Mutating a nanobody against a bacterial DUF4325 protein

The target was a bacterial DUF4325 domain-containing protein, with the sequence: MTVYNFAEKFCKAPGPRTENIGPCSGEKFRVEVLEKWFEAGDPIEIDVSDTVLNFGPSFLSEAFGKIAIKFGEKRFYEIIHVSDKGNRNKKLKELIIKHVTIALSKSK

The starting binder was a nanobody of 113 residues: DVQLVESGGGLVQPGGSLRLSCAASESAFKGRIMAWYRQGPGEQRELVAVINPQGDVFYADSVKGRFTISRDNAKNMVYLLMSNLRPEDTAVYYCNRNLKGPWGQGTQVTVSS

Predicted complex (target, then binder):
């Protein structure tokens, strides 16, 4: 499983919901990173150990919530994994579950 | 085809413990998020705990540190171990596969002295 270091490969910190609001957006992460991994069908292990800020609800909803709606709950958890290293990754696991659960409960 | 049956509720004193069970059909359970909700008297149904297929969990702030969700893939069972119960935990507890319904009958938990 490929390890994707968020700080090294994307941005040192997560940004806003969409790129027109500001850089490093949940939209950019979804479109440029997550969708490509889902289309290839390859699992990814996200590692946020080196990030400098916490992930906000707008980023999480736009990136992880929308990808879960597009590809489905079962596919989402087959592809998306988070590292077991450290407190930042532990917190991200909790936030992803929360926001994906909310997104799927509102979709048809 | 989707069958979800909650059990394990009852009357308990404050500070007590209960373990709720949710029996699911394989089609409802395999590869899916499983969650517990609750609805108190005159209240809306609220999310209590979630477990994903990878075993990662989320808890509502009101229960974090007191409740533990778990799953048994061999038995298609989801559990909610409730500890240090408070009167505010009094509710009908529901298990759900996809977080929208349909809802079962639930299991009543009453915390009273």
């Amino acid at each position: 499983m490929t390890v994707y270091n968020f700080a090294e490969k994307f941005c040192k910190a997560p940004g806003p919901r969409t790129e027109n609001i500001g850089p490093c957006s949940g939209e950019k992460f979804r479109v440029e990173v997550l969708e490509k991994w889902f289309e290839a069908g390859d699992p990814i292990e996200i590692d946020v150990s080196d990030t400098v800020l916490n992930f906000g609800p707008s980023f999480l909803s736009e990136a992880f919530g929308k990808i879960a709606i597009k590809f489905g709950e079962k596919r989402f958890y087959e592809i998306i994994h988070v590292s077991d290293k450290g407190n930042r990754n532990k917190k991200l696991k909790e936030l992803i579950i929360k926001h994906v659960t909310i997104a799927l409960s509102k979709s048809k | 085809d989707v069958q979800l049956v909650e059990s394990g509720g009852g009357l308990v004193q404050p500070g007590g413990s209960l373990r709720l069970s949710c029996a699911a059909s394989e089609s409802a359970f395999k590869g899916r998020i499983m969650a517990w909700y609750r609805q108190g008297p005159g209240e809306q149904r609220e999310l209590v705990a979630v477990i994903n297929p990878q075993g990662d969990v989320f808890y509502a702030d009101s229960v974090k540190g007191r409740f533990t969700i778990s799953r048994d893939n061999a038995k298609n069972m989801v559990y909610l171990l409730m500890s240090n119960l408070r009167p505010e935990d009094t509710a009908v507890y529901y298990c759900n596969r996809n977080l929208k319904g349909p809802w079962g009958q639930g299991t009543q938990v009453t915390v009273s002295s």

The site was mostly helical, taking in target Glu73, Lys74 and Tyr77 and a stretch from Lys93 to Ser105, along with Ile80 and His81 on a strand and Ser107 in a loop. The nanobody met it with its three binding loops, CDR1, CDR2 and CDR3, and with framework Lys64, which paired with target Glu94. Residues are numbered sequentially along each chain, not by an antibody scheme. None of these binders was made or tested, and all structures and binding effects were computed.

The first mutant combined Arg32Lys, Pro53Ile and Lys100Arg. In the starting design, Arg32 of CDR1 formed a salt bridge with target Glu73, Pro53 of CDR2 rested against target Tyr77, and Lys100 of CDR3 touched target Ser105 and hydrogen bonded to the backbone of Ser107. For this variant, the predicted affinity declined. It could not be placed reliably on the target. Two mutations conserved charge, which made the loss of the rigid proline a suspect, but their effects could not be separated.

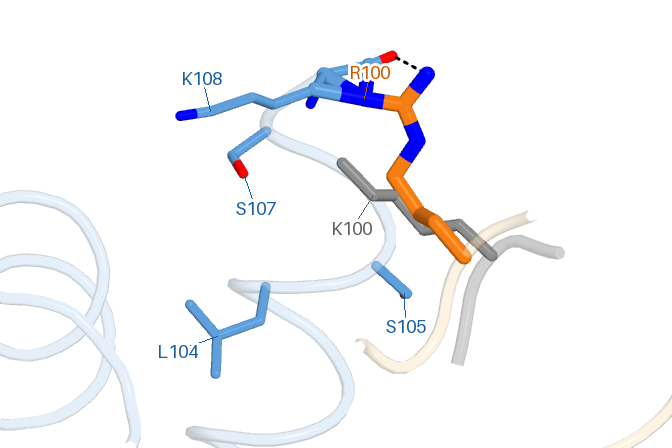
Lys100Arg near target Leu104, Ser105, Ser107 and Lys108, with the old side chain gray, the new one orange and target residues blue. Throughout, dashed lines are the polar contacts of just the one model drawn; the description keeps to bonds found in a majority of the models.

Asp56Asn altered a CDR2 residue that lay against target Lys93 and Ile97 and formed a salt bridge with the lysine. The mutation rendered the binder less sticky in the model, and no dependable complex emerged. Asparagine is about the size of aspartate but neutral, so the missing charge was the likely cause.

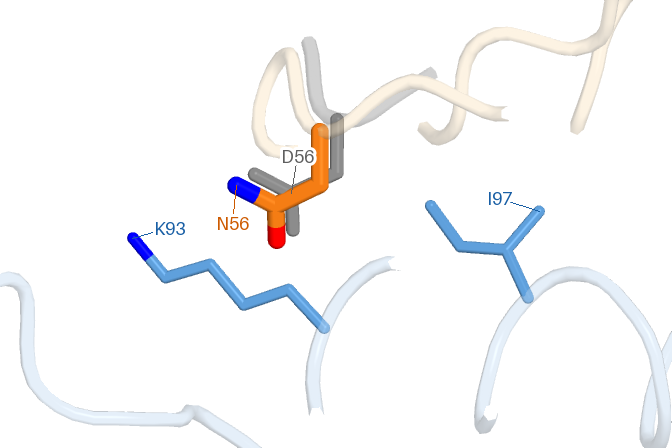
Asp56Asn beside target Lys93 and Ile97.

Gly31Lys added a side chain in CDR1, where the glycine only grazed target Lys74. The change decreased the binder's predicted affinity and left its placement uncertain. The new positive charge may have repelled Lys74, or the loop may have needed the backbone freedom of glycine.

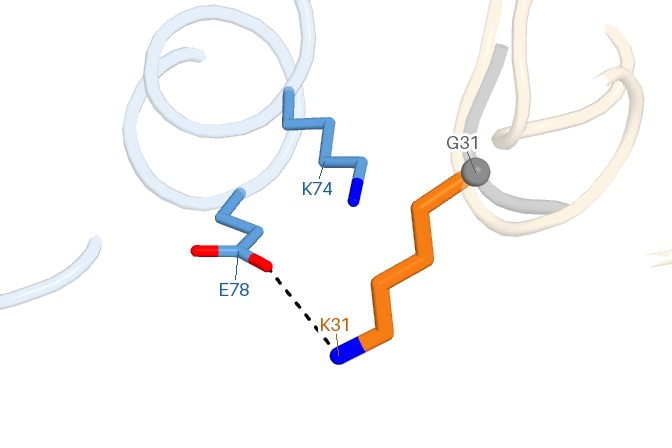
Gly31Lys near target Lys74 and Glu78.

Leu99Asn replaced a CDR3 leucine that leaned on target Ser105. Relative to the running best, still the starting design, the computed affinity was raised. Asn99 hardly reached Ser105, but its neighbor Lys100 gained a hydrogen bond to the backbone of target Leu104. A smaller, polar residue may have let the loop settle more favorably against the end of the helix. This mutant became the running best.

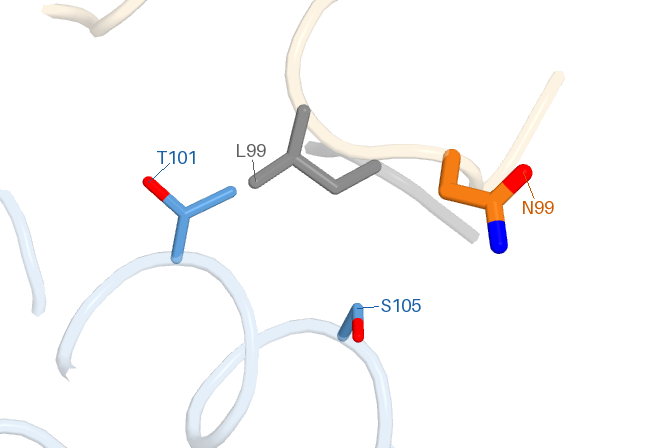
Leu99Asn near target Thr101 and Ser105.

Val57Thr introduced a hydroxyl group in CDR2, where the valine made only glancing contact with target Glu94 and Ile97. For this variant, the predicted affinity held steady. Threonine has much the same shape as valine and remained just as peripheral, probably too far out for its polarity to matter. The mutation was not kept.

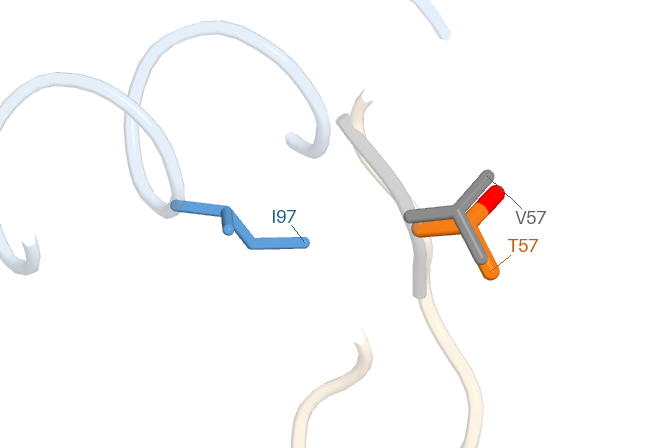
Val57Thr beside target Ile97.

The next mutant carried Lys30Asn, Arg32Tyr and Val57Ala. In the running best, Lys30 of CDR1 just brushed target Lys74, Arg32 now scarcely met target Glu73, and Val57 skirted target Glu94 and Ile97. Together, the mutations made the binder stickier in the model. Tyr32 packed against Glu73, while Asn30 and Ala57 stayed marginal. The aromatic ring may have offered a steadier surface than the flexible arginine, and removing positive charge near Lys74 may also have helped, but no mutation could be credited alone. All three were carried forward.

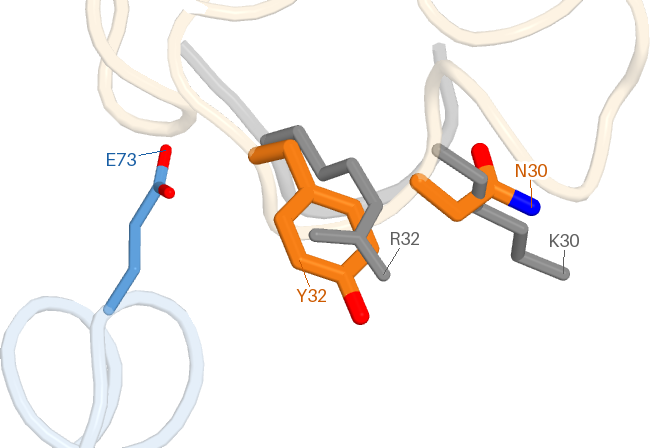
Arg32Tyr and Lys30Asn, shown with target Glu73.

Val50Trp greatly enlarged a CDR2 residue that sat against target Ile97 and Thr101. The change did not appreciably alter the predicted affinity. Trp50 kept those contacts and reached target Lys98, and binder Asn98 came to rest on Thr101. There was evidently room for the ring, but the contacts did not explain why it brought no gain. Valine was retained.

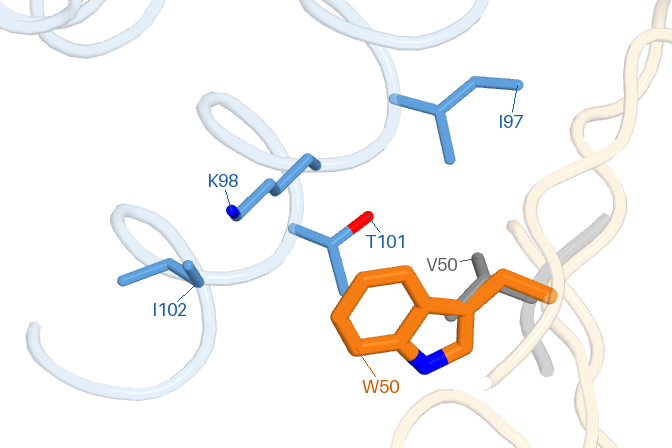
Val50Trp among target Ile97, Lys98, Thr101 and Ile102.

Pro53Leu changed only the CDR2 proline that lay on target Tyr77. Relative to the running best, the computed affinity was sharply lowered, and the model no longer settled on a binding arrangement. Leucine is also hydrophobic, so the position probably needed the compact shape of proline or its restraint on the backbone. This agreed with the earlier decline of the mutant containing Pro53Ile.

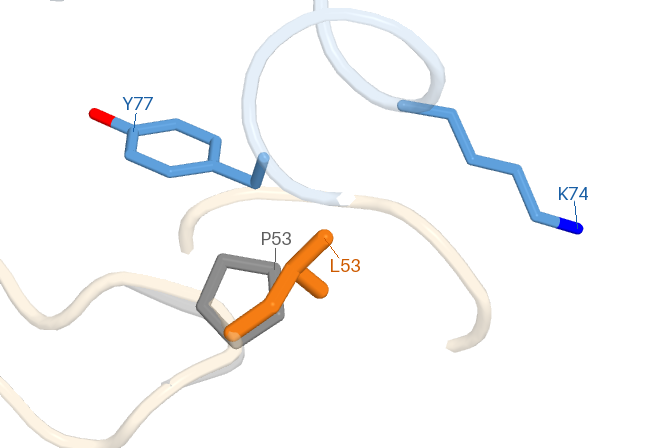
Pro53Leu laid onto the earlier design's pose, near target Lys74 and Tyr77.

Ile33Phe, Gln54Asp and Phe58Asn were made together. Ile33 of CDR1 touched target Glu73, Tyr77 and Thr101, and its backbone hydrogen bonded to Glu73. In CDR2, Gln54 hydrogen bonded to target His81 and the backbone of Tyr77 and Ile80, while Phe58 covered target Ile97 and Lys98. For this variant, the predicted affinity fell steeply, with no trustworthy structure of the complex. Phenylalanine might have crowded position 33, the shorter aspartate could not donate hydrogen bonds as glutamine did, and asparagine offered little hydrophobic surface. Any of these could have been responsible.

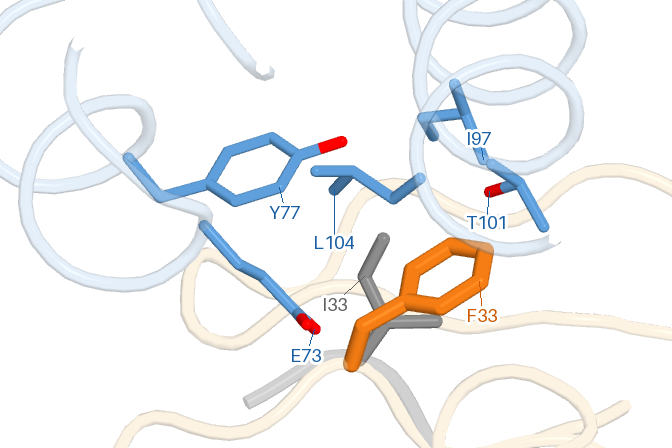
Ile33Phe superimposed on the earlier design's pose, with target Glu73, Tyr77, Ile97, Thr101 and Leu104.

Another mutant joined Asn30Val, Asp56Leu and Phe58Glu. Asn30 lay at the fringe near target Lys74, Asp56 paired with target Lys93 and touched Ile97, and Phe58 lay across target Ile97 and Lys98. The combination rendered the binder far less sticky in the model, and its position on the target was unresolved. It removed the salt-bridging charge and put a carboxylate where an aromatic ring had met hydrophobic surface. Both were plausible costs, though their shares were unknown.

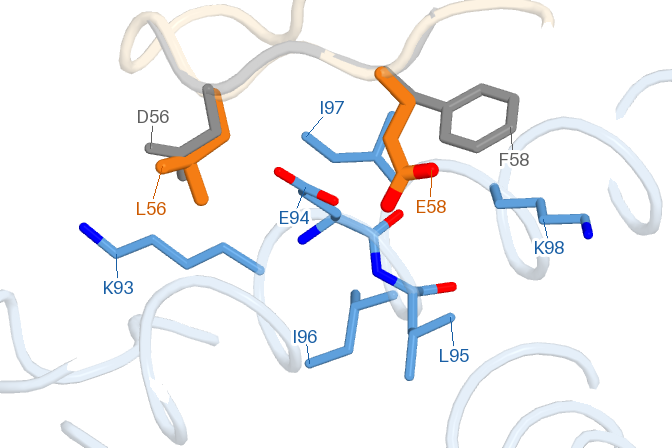
Phe58Glu and Asp56Leu laid onto the earlier design's pose, along target residues Lys93 to Lys98.

Ile33Ala trimmed the CDR1 side chain that touched target Glu73, Tyr77 and Thr101. The change greatly increased the binder's predicted affinity. Ala33 kept the backbone hydrogen bond to Glu73 and the contact with Tyr77. In CDR3, Asn98 now packed on target Leu104, and Lys100 gained contact with target Ser105 and a further hydrogen bond to Ser107, although Asp56 drew away from target Ile97. The isoleucine had probably been too bulky to let CDR3 seat fully, a reading consistent with the decline of the mutant containing Ile33Phe. This mutant became the running best.

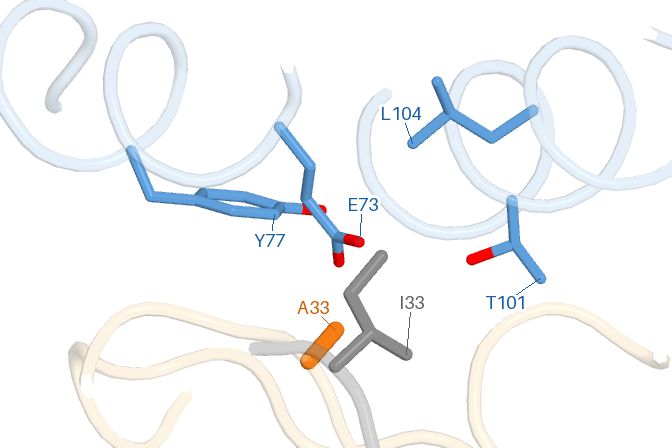
Ile33Ala among target Glu73, Tyr77, Thr101 and Leu104.

Lys100His replaced the CDR3 lysine, which now touched target Ser105 and hydrogen bonded to the Leu104 backbone and to both the backbone and side chain of Ser107. Relative to the running best, the computed affinity was lowered. His100 kept the bond to Leu104 and lay against Ser105 and Lys108, but the bonds to Ser107 disappeared, as did the contact between Ala33 and target Tyr77. The shorter, mostly neutral histidine seemed unable to stand in for a flexible chain with a charged amino tip.

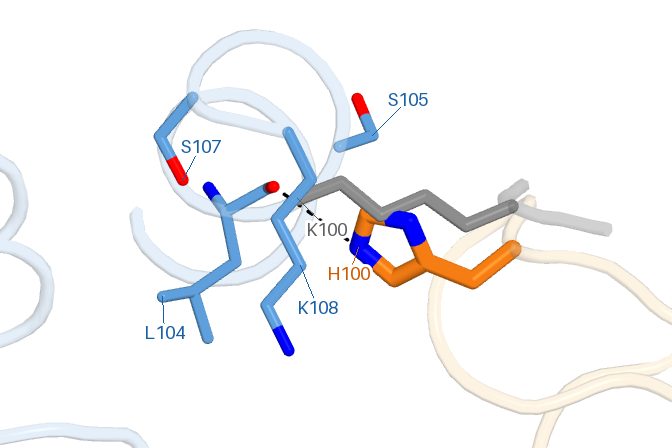
Lys100His beside target Leu104, Ser105, Ser107 and Lys108.

Tyr32His, Asn52Ala and Pro53Gly came as a set. Tyr32 rested on target Glu73 and Lys74, Asn52 of CDR2 lay against target Tyr77 and Ile97, and Pro53 also met Tyr77. For this variant, the predicted affinity dropped markedly, and no convincing complex was found. Every replacement was smaller, and glycine would have loosened the loop. Lost packing around Tyr77 was a reasonable explanation, but no single mutation could be blamed.

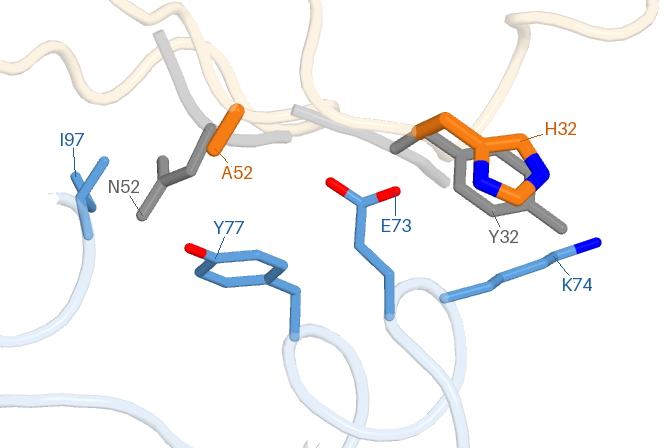
Tyr32His and Asn52Ala with target Glu73, Lys74, Tyr77 and Ile97.

Asp56Pro returned to the CDR2 aspartate, whose remaining partner was target Lys93. The mutation made the binder much less sticky in the model. Pro56 still touched Lys93 but could form no salt bridge. Farther off, Ala33 lost target Tyr77 and Lys100 lost a hydrogen bond to target Ser107. Proline may have distorted the loop, but the feature shared with the asparagine and leucine replacements was the loss of negative charge.

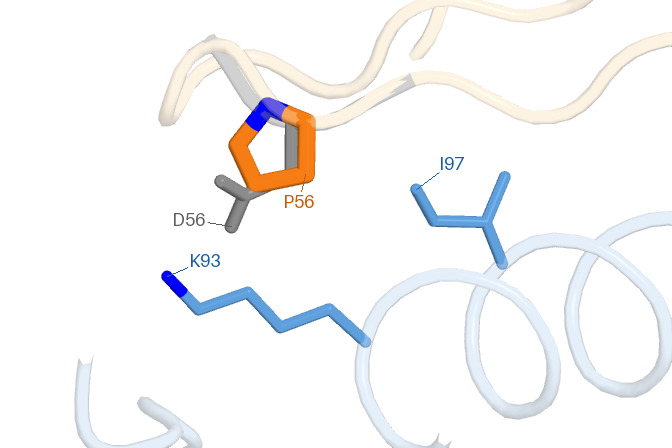
Asp56Pro beside target Lys93 and Ile97.

Arg97Leu altered a CDR3 residue that made only faint contact with target Glu73. The change decreased the binder's predicted affinity. Leu97 had no lasting contact with the target, Ala33 parted from target Tyr77, and Lys100 lost its hold on target Leu104 and Ser105. The arginine may have supported the loop's shape or supplied a favorable charge near Glu73, despite its slight direct contact.

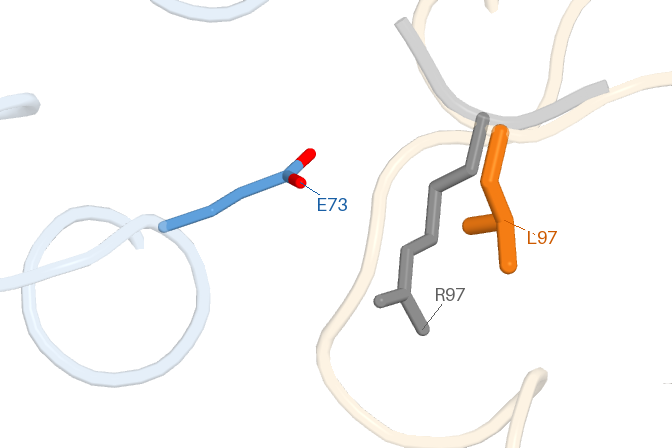
Arg97Leu near target Glu73.

A further mutant combined Ala28Ile, Asn30Lys and Lys100Arg. Ala28 of CDR1 had no persistent target contact, Asn30 grazed target Lys74, and Lys100 hydrogen bonded to target Leu104 and Ser107. Relative to the running best, the computed affinity was lowered. Positions 28 and 30 stayed peripheral. Arg100 lay against Leu104 and Ser105 without the lysine's hydrogen bonds, and binder Asn98 gained contact with target Thr101. The lost bonds were a likely cost, though the positive charge restored near Lys74 could also have contributed. The running best was unchanged.

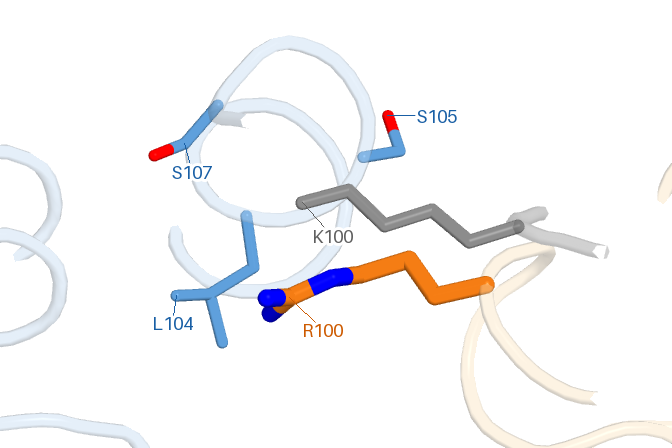
Lys100Arg beside target Leu104, Ser105 and Ser107.

Ala57Gly removed the CDR2 methyl group at the edge of target Glu94 and Ile97. For this variant, the predicted affinity was essentially unchanged. Gly57 was equally marginal, suggesting, as threonine had, that this side chain contributed little. Alanine was retained.

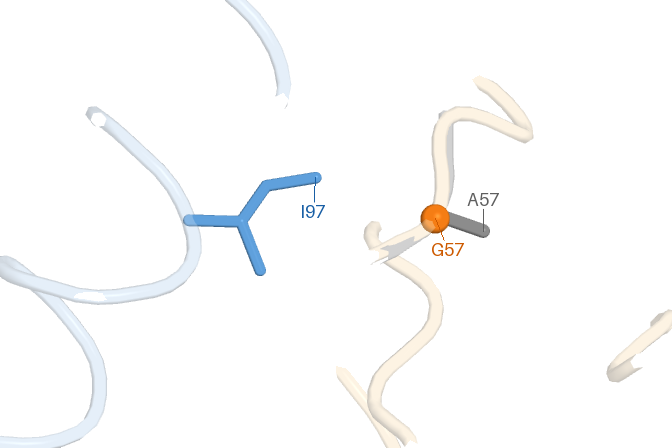
Ala57Gly beside target Ile97.

The best design overall was therefore the Ile33Ala mutant, which also carried Lys30Asn, Arg32Tyr, Val57Ala and Leu99Asn. It was predicted to bind far better than the starting nanobody, with a confidently modelled interface. Its sequence was: DVQLVESGGGLVQPGGSLRLSCAASESAFNGYAMAWYRQGPGEQRELVAVINPQGDAFYADSVKGRFTISRDNAKNMVYLLMSNLRPEDTAVYYCNRNNKGPWGQGTQVTVSS

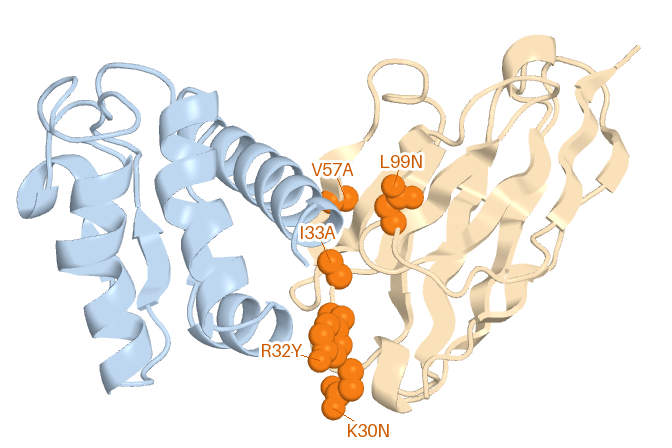
The final complex, with the target pale blue, the binder pale orange and the side chains that differ from the start as orange spheres.

The predictions favored a binder anchored by Asp56 against target Lys93, Pro53 against target Tyr77, and Lys100 hydrogen bonded to target Leu104 and Ser107. They also favored a small side chain at position 33, whose backbone bonded to target Glu73, along with Arg97 and a polar asparagine in place of leucine at 99. Tyr32 on target Glu73 and Lys74, Asn52 on Tyr77 and Ile97, Gln54 bonding around His81, and Phe58 on Ile97 and Lys98 belonged to the favored interface, but were changed only in groups. Val50 on target Ile97, Asn98 at Glu73 and Leu104, and Lys64 paired with Glu94 completed it. Position 57 tolerated the small residues tried, and extra bulk at 50 gained nothing. The predictions argued against removing the charge at 56 or 97, replacing Pro53 or Lys100, putting bulk at 33, or placing a lysine at 31 beside target Lys74.